Edits to an antibody Fv against a TRASH domain-containing protein

The target is a TRASH domain-containing protein from Planctomycetaceae, possibly a single domain of it.

Target sequence: MASRFALGLAVAASAVLAFSAARAADEGDKEKKVEVKCPVSGKAIDKAHHVAYKDAEVYFCCPNCPKAFEKDTAKFATKANLQLVQTEQAVEKKCPLTGRPLNKEQMVSIEGVEVQFCCGNCKGKVAGMDKEKQLEAVFADKAFDKAYEVKKPEKK

Starting heavy and light chains, each numbered sequentially: VH: EVKLVESGGGLVQPGGSRKLSCAASGFTFSEYRLAWVRQAPGKGPEWVAFIRAQLGFRYYADTVTGRFTISRENAKNTLYLEMSSLRSEDTAMYYCARIYAENPRNNFFKYWGQGTSVTVSS VL: DVVMTQTPLSLPVSLGDQASISCRSSQSFLNDSGGDNLHWYLQKPGQSPKLLIYKVSILDSGVPDRFSGSGSGTDFTLKISRVEAEDLGVYFCSQGDFYEFTFGGGTKLEIK

Co-folded model of the target and the binder:
Amino acid sequence: MASRFALGLAVAASAVLAFSAARAADEGDKEKKVEVKCPVSGKAIDKAHHVAYKDAEVYFCCPNCPKAFEKDTAKFATKANLQLVQTEQAVEKKCPLTGRPLNKEQMVSIEGVEVQFCCGNCKGKVAGMDKEKQLEAVFADKAFDKAYEVKKPEKK
Amino acid sequence: EVKLVESGGGLVQPGGSRKLSCAASGFTFSEYRLAWVRQAPGKGPEWVAFIRAQLGFRYYADTVTGRFTISRENAKNTLYLEMSSLRSEDTAMYYCARIYAENPRNNFFKYWGQGTSVTVSS
Amino acid sequence: DVVMTQTPLSLPVSLGDQASISCRSSQSFLNDSGGDNLHWYLQKPGQSPKLLIYKVSILDSGVPDRFSGSGSGTDFTLKISRVEAEDLGVYFCSQGDFYEFTFGGGTKLEIK
Repeated sequence: MASRFALGLAVAASAVLAFSAARAADEGDKEKKVEVKCPVSGKAIDKAHHVAYKDAEVYFCCPNCPKAFEKDTAKFATKANLQLVQTEQAVEKKCPLTGRPLNKEQMVSIEGVEVQFCCGNCKGKVAGMDKEKQLEAVFADKAFDKAYEVKKPEKK
Repeated sequence: EVKLVESGGGLVQPGGSRKLSCAASGFTFSEYRLAWVRQAPGKGPEWVAFIRAQLGFRYYADTVTGRFTISRENAKNTLYLEMSSLRSEDTAMYYCARIYAENPRNNFFKYWGQGTSVTVSS
Repeated sequence: DVVMTQTPLSLPVSLGDQASISCRSSQSFLNDSGGDNLHWYLQKPGQSPKLLIYKVSILDSGVPDRFSGSGSGTDFTLKISRVEAEDLGVYFCSQGDFYEFTFGGGTKLEIK
């Protein structure tokens, strides 16, 4: 039970924990809200606009972005792969740097996604990168294909 | 208090159809993952279908794929299971459940309803 | 294709006895999910299953501390230090990994 709240003052602001003290388990149940962006435009997605990609679905902001994506998939692959993880269509299985087993104590949050690594050295390396380099190191095709398994939402 | 109340069960002929409902209360329905789990008499539970909160992605056990459809109506706090082409092996108590999934690699069923019975009999 | 095997299938006890229930998975959890993707449910007679223990050893809210869970890899154990009448029913182990959920066949804890 976490009784470490800043007492009295931050009750409303620390809606954290129930702080609660009382019902910490409910916060882990709620599906995380991750801002899902079009890999082409960077704008919010519209569920009506999607194409098949890596046996999953990639979503876009508008009707024209799917066409741009299909014309040059490699150009947008890093952000598309990130979106597959943000939408829980891909699951991390291995360290994106080394391909070794994951250590749940060694993680970095990248664009709302918790990414695990095999060791403190890999974690430290990625944590020290700027955001664009973090995306490339973890979600570019080479790293993504090594580290992630794509899970179809529905079987035939 | 979290409540999940299933309804719509009953006796149905093989090849028939049935739609189950699960009325939810005590939580912000639109923010949670939900599932149907069934339990045949004398057997362990068997997961049937799962629906996400975000984007509404749906997933099915191999035993029901193509025959069952999970859906949710967030405005009514209601989860559905549409069942078609029913077989005798679909006879079970059907439970609505809320999923704990802080990590997509580690999930469990935190809250269960009371169940509704479906009997498929020739 | 994860198969969960529970032993024993039936465990007759007297009230106050210690009880131990085993769950074995066909696949190791050590390298994919941090080793703690094993959960326990109790189904009392005439009731739906209720979460009892999650992530191997963490008691759900309101579960008495006479319950404990342990194990790693493929072998997991639930223990009750002193069985009470409210503990009678069927115990199920389970795992859930990326939309694939499996349950054990159950262990019935009953009065001998």

All structures and outcomes here are computed predictions, judged at the interface, and none is measured.

Round 1. The light G34D variant's predicted affinity for the target is maintained. The CDR-L1 glycine has no lasting contact, and the aspartate only grazes target K104. The charges are complementary, but no salt bridge forms, which may be why the edit adds nothing. The starting design remains the parent sequence.

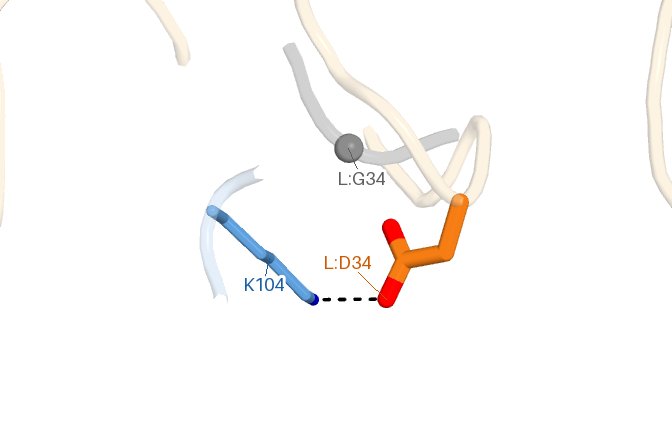
Light G34D near target K104, with the old binder laid onto the new pose; in close-ups the old side chain is gray, the new one orange and target residues blue. The close-ups each come from a single predicted structure, whose polar contacts are dashed; the text follows the consensus of the predictions, so the two can differ.

Round 2. In the variant with heavy F57Y and light E100K, modelled recognition of the target is poorer. In CDR-H2, heavy F57 rests against target Y59 and Q89; tyrosine keeps these contacts, adds hydrogen bonds to both and reaches target P153. In CDR-L3, light E100 forms a salt bridge with target K151, whereas lysine sets one positive charge beside another. That repulsion is a plausible cost, though the edits are not separated. Both are dropped.

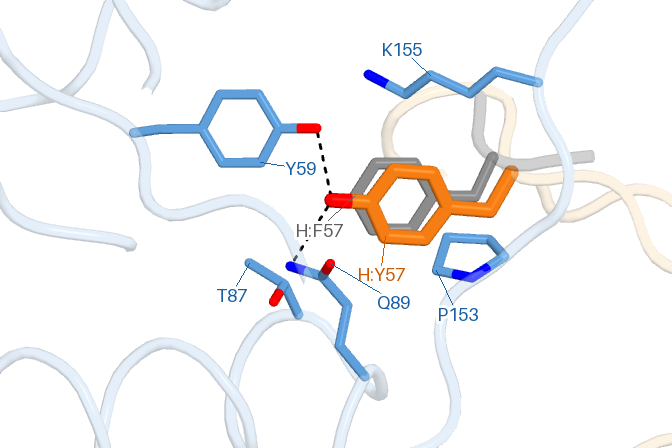
Heavy F57Y with target Y59, T87, Q89, P153 and K155.

Round 3. In silico, the affinity of the variant with heavy E31D and light D32P improves over the parent sequence. In CDR-H1, the shorter aspartate keeps the salt bridge to target K30 and the backbone hydrogen bond with target E31, but gives up the bridge to target K33. Light D32 only brushes target K93, while proline settles against target L102, a nonpolar contact that may also benefit from a stiffer CDR-L1. Elsewhere, heavy R58 gains a salt bridge with target E154. Neither edit can be credited alone, and both enter the parent sequence.

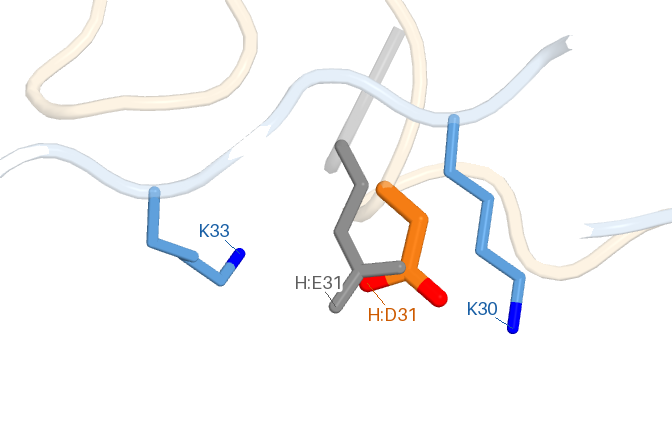
Heavy E31D with target K30 and K33.

Round 4. As for heavy R33N with heavy R58Q, the binder ends up with worse predicted binding. Heavy R33 in CDR-H1 bridges the target carboxylates E31 and E88; asparagine still touches target E31 but has no charge to pair with either. Heavy R58 in CDR-H2 holds target E154 through a salt bridge and a backbone hydrogen bond, while glutamine merely skims target K47. Either loss of charge pairing could explain the decline, and neither edit is kept.

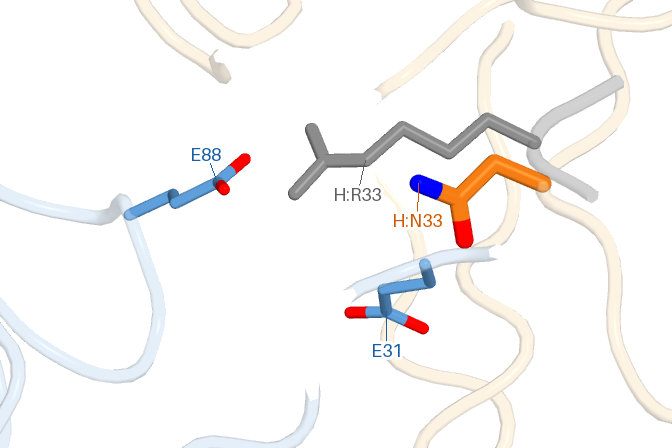
Heavy R33N with target E31 and E88.

Round 5. Per the model, binding after heavy F57A and light S33E moves sharply downward relative to the parent sequence. The heavy F57 ring lies against target K47, Y59 and T87, and alanine holds none of them. Light S33 is at the fringe of target K104 and Q116, and glutamate makes firmer contact with K104. The pose shifts, and heavy R58 loses its bridge to target E154. Removing the ring seems the likelier cause, although the pairing leaves this open. Both edits are discarded.

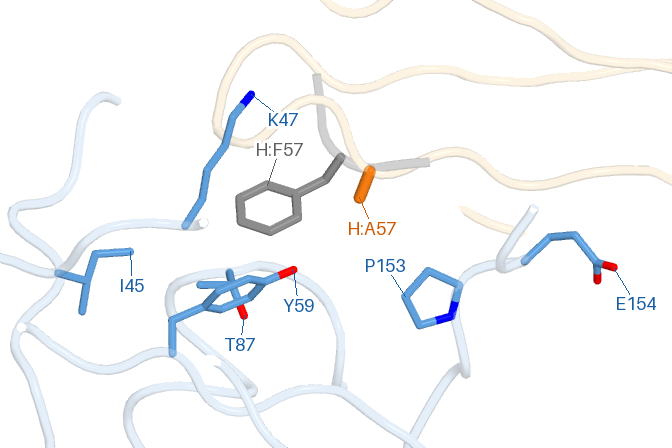
Heavy F57A with target I45, K47, Y59, T87, P153 and E154.

Round 6. The heavy I99V variant's computed affinity is essentially unchanged. Isoleucine and valine at this CDR-H3 position both make only glancing contact with target D29, so the missing methyl group probably matters little. Some CDR-H2 contacts rearrange without net benefit, and the parent sequence keeps I99.

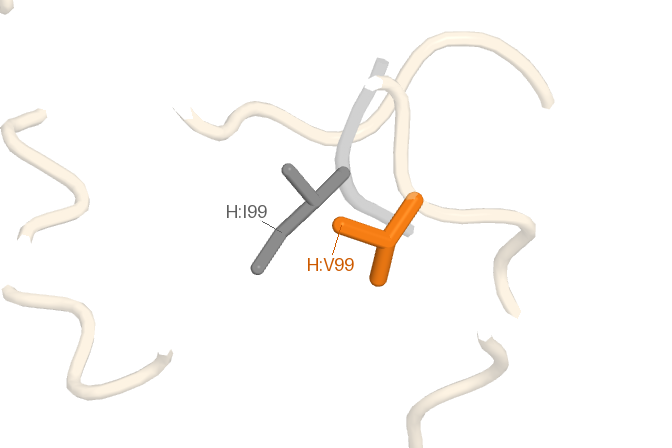
Heavy I99V, with no target residue close enough to be drawn.

Round 7. In the heavy R33H variant, predicted recognition of the target is far poorer. Histidine stays against target E31, but the salt bridges to target E31 and E88 vanish. Heavy R52 and A53 also lose contacts with target E31. Histidine is shorter than arginine and mostly uncharged at neutral pH, so this lone edit suggests, in keeping with round 4, that the site needs a long, positive side chain. Heavy R33 stays.

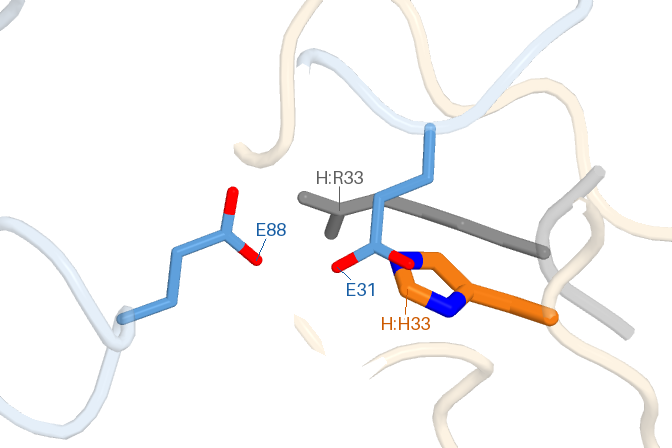
Heavy R33H with target E31 and E88.

Round 8. In silico, the heavy R98Y variant's affinity is on par with the parent sequence. At the base of CDR-H3, the arginine's salt bridge with target D29 gives way to a hydrogen bond and close contact from tyrosine. Heavy K110 takes up a salt bridge with the same aspartate, which may compensate and would explain why this arginine is replaceable. The edit is not carried forward.

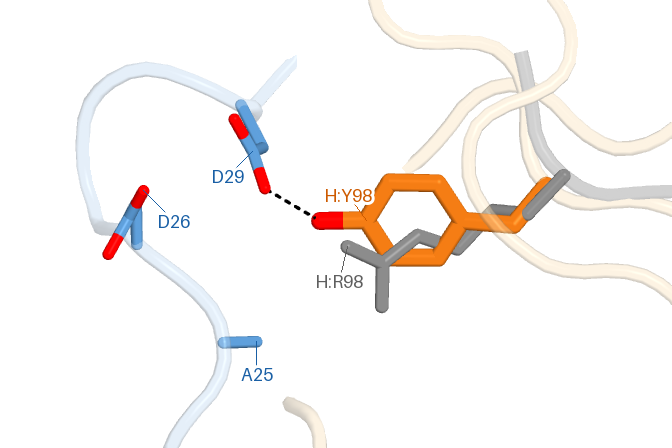
Heavy R98Y with target A25, D26 and D29.

Round 9. As for heavy F57L, the binder is expected to bind worse. Leucine touches target Y59 and Q89 but loses the phenylalanine's contacts with target K47 and T87. The hydrogen bonds from heavy L55 to target K47 and from heavy Y59 to target T87 also disappear. Hydrophobicity alone appears insufficient here, and a broad, flat ring probably fits the surface better. Heavy F57 is retained.

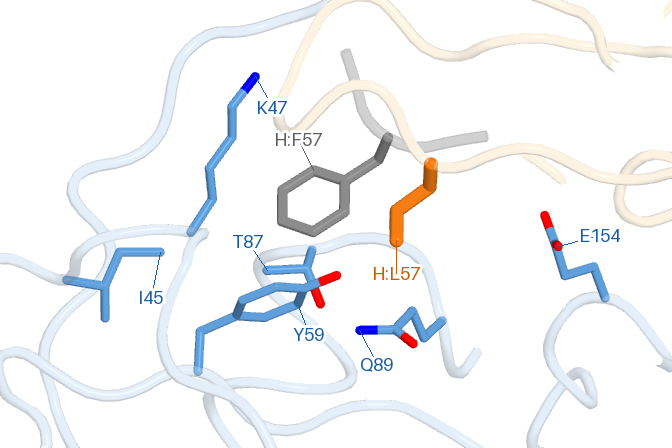
Heavy F57L with target I45, K47, Y59, T87, Q89 and E154.

Round 10. Per the model, binding after heavy R33P and light Y99L drops steeply, and the antibody can no longer be placed reliably on the target. In the parent sequence, heavy R33 pairs with target E31 and E88, and light Y99 in CDR-L3 leans on target K151. New contacts cannot be read from so uncertain a structure. Proline removes the charge and may distort the backbone, consistent with the other losses at heavy 33, but the leucine's share is unknown. Neither edit is kept.

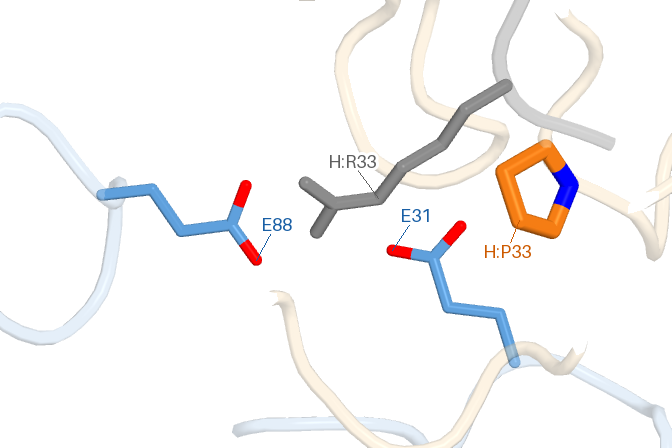
Heavy R33P with target E31 and E88, in an uncertain pose.

Round 11. The heavy R58K variant's predicted affinity decreases. Lysine has a backbone hydrogen bond with target E154, but lacks the arginine's salt bridge and close side-chain contact. Heavy Y59 also loses its hydrogen bond to the target T87 backbone. Positive charge alone is apparently not enough, and the reach of the guanidinium group may matter, which also fits the glutamine in round 4. The parent sequence is unchanged.

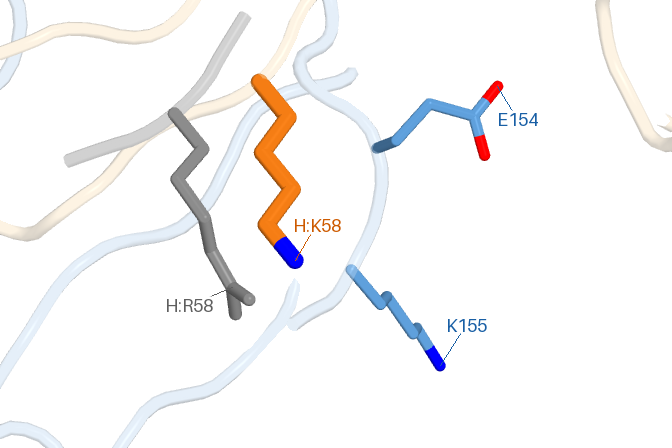
Heavy R58K with target E154 and K155.

Round 12. In the variant with heavy Y32H and heavy F57Y, computed recognition is much poorer, and no trustworthy binding arrangement emerges. In the parent sequence, heavy Y32 in CDR-H1 hydrogen-bonds to target D26 and lies along target D29 and K30, while heavy F57 covers target K47, Y59 and T87. Histidine may be too small to do the tyrosine's job. However, F57Y also appears in the weaker variant of round 2, so it cannot be assumed harmless. Both edits are dropped.

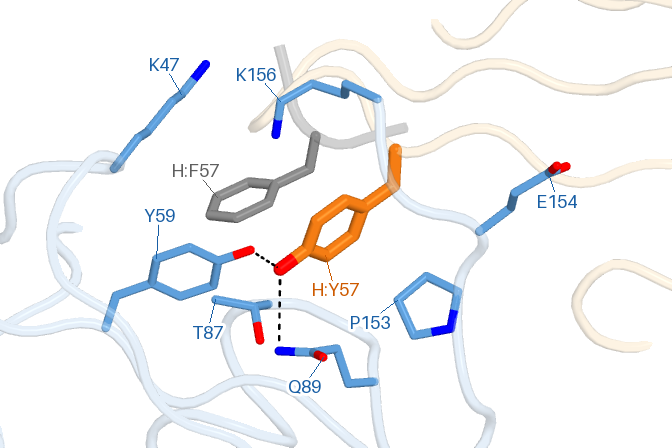
Heavy F57Y in an uncertain pose, with target residues including K47, Y59, T87 and Q89.

Round 13. In silico, the light Y99R variant's affinity rises above that of the parent sequence. The tyrosine rests against target K151, whereas arginine hydrogen-bonds to the backbone of target E88. Heavy R105 also ceases to sit near the like charge of target K93. A long, flexible hydrogen-bond donor seems well suited to reaching the target backbone here, and no salt bridge is involved. Light R99 joins the parent sequence.

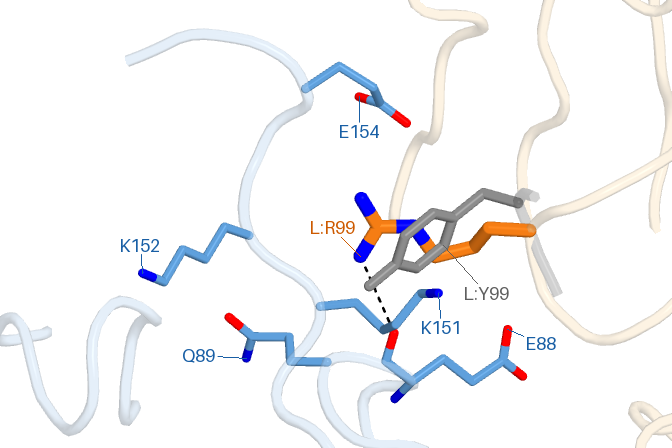
Light Y99R with target E88, Q89, K151, K152 and E154.

Round 14. As for heavy L55D with heavy E102K, the binder ends up binding better in the prediction. In CDR-H2, aspartate gives up the leucine's contact with target I45 but keeps the backbone hydrogen bond to target K47. In CDR-H3, heavy E102 has no persistent partner, and lysine lightly brushes target G28, K30 and K32. Heavy Q54 gains contact with target K33, and heavy R52 gains target T87 while losing its salt bridge with target E31. These contacts do not clearly explain the gain or assign it to either edit. Both are carried forward.

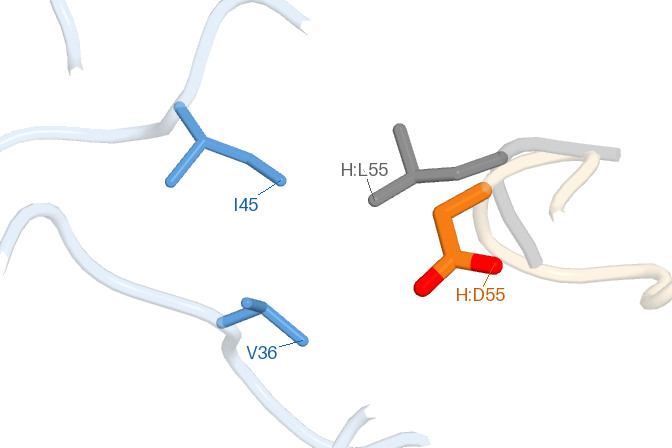
Heavy L55D with target V36 and I45.

Round 15. Per the model, binding after heavy Y59Q and light R99V falls far below that of the parent sequence. Heavy Y59 in CDR-H2 hydrogen-bonds to the target T87 backbone, while glutamine only skirts target T87, E88 and Q89. Valine at light 99 touches target K151 but cannot supply the arginine's hydrogen bond to the target E88 backbone. Losing these neighboring backbone anchors together probably accounts for the drop. Neither edit is kept.

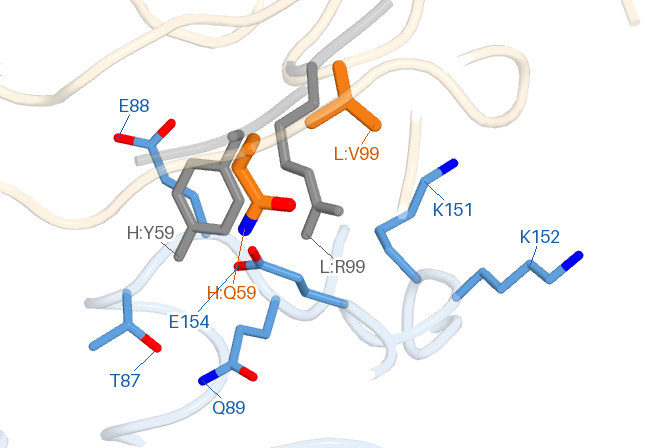
Heavy Y59Q and light R99V with target T87, E88, Q89, K151, K152 and E154.

Round 16. With heavy Y32A and light G34R, the variant's predicted affinity decreases greatly. Alanine loses the tyrosine's hydrogen bond to the target D26 backbone and its contact with target K30, leaving a faint touch on target D29. Light R34 only grazes target K104 and Q116, and light R99 loses its bond to target E88. Together with round 12, this points toward a need for tyrosine at heavy 32, though neither round isolates it. Both edits are dropped.

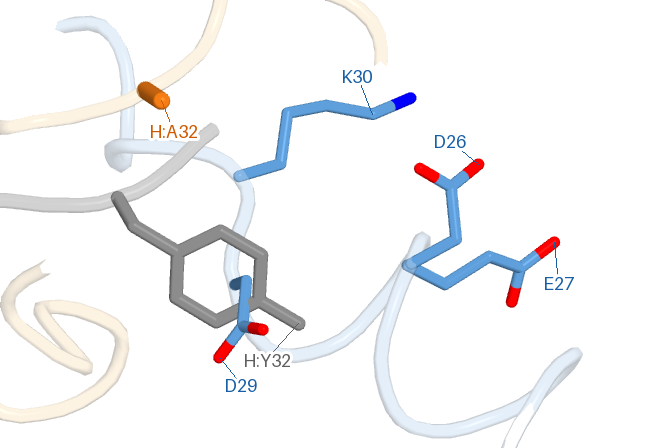
Heavy Y32A with target D26, E27, D29 and K30.

Round 17. In the heavy Y111F variant, modelled recognition of the target is intact. This CDR-H3 tyrosine hydrogen-bonds to target D26 in the starting design, but has no consistent contact in the parent sequence, and phenylalanine has none either. The hydroxyl therefore seems dispensable at this stage. The parent sequence keeps Y111.

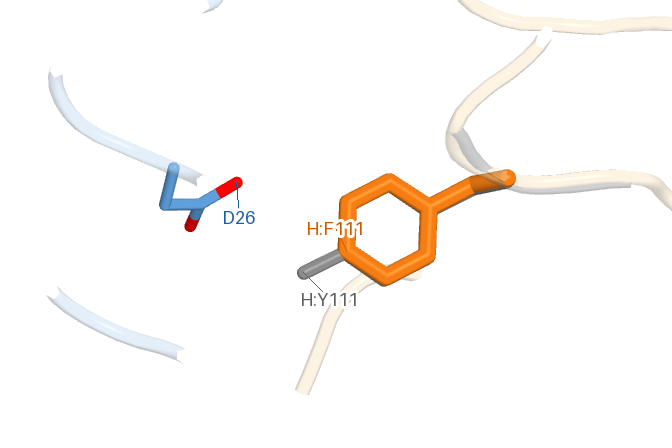
Heavy Y111F near target D26, with the old binder laid onto the new pose.

The best design overall comes from round 14 and carries heavy E31D, L55D and E102K with light D32P and Y99R. It is predicted to bind far better than the starting design, with a confidently modelled interface.

Final sequence: VH: EVKLVESGGGLVQPGGSRKLSCAASGFTFSDYRLAWVRQAPGKGPEWVAFIRAQDGFRYYADTVTGRFTISRENAKNTLYLEMSSLRSEDTAMYYCARIYAKNPRNNFFKYWGQGTSVTVSS VL: DVVMTQTPLSLPVSLGDQASISCRSSQSFLNPSGGDNLHWYLQKPGQSPKLLIYKVSILDSGVPDRFSGSGSGTDFTLKISRVEAEDLGVYFCSQGDFREFTFGGGTKLEIK

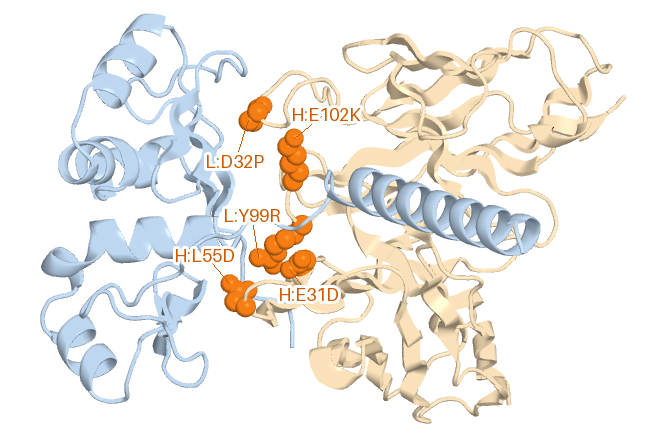
The final complex, with the target pale blue, the binder pale orange and side chains that differ from the start as orange spheres.

Against this target, the predictions favor a binder that grips both the charged D26 to V34 stretch and the Q86 to E92 segment. Arginine at heavy 33 links the two through target E31 and E88, with heavy R52 also pairing with E88. Along the first stretch, the favored design has an acid at heavy 31 for target K30, tyrosine at heavy 32, and a polar partner for target D29 at heavy 98, where arginine or tyrosine serves. Along the second, it has long hydrogen-bond donors, heavy Y59 and light R99, for the backbone of target T87 and E88.

The predictions also favor phenylalanine at heavy 57 against target I45, K47, Y59 and T87, and an acid at light 100 for target K151. Arginine beats lysine at heavy 58, although its bridge to target E154 is not among the final contacts. Light P32, heavy D55 and heavy K102 are favored only as parts of paired edits. Light G34D, heavy I99V and heavy Y111F make little difference. The models argue against short or neutral residues at heavy 33 and against losing the ring at heavy 57. Less directly, they argue against shrinking heavy Y32 or Y59, placing aliphatic side chains at light 99, or setting a positive charge at light 100 beside target K151.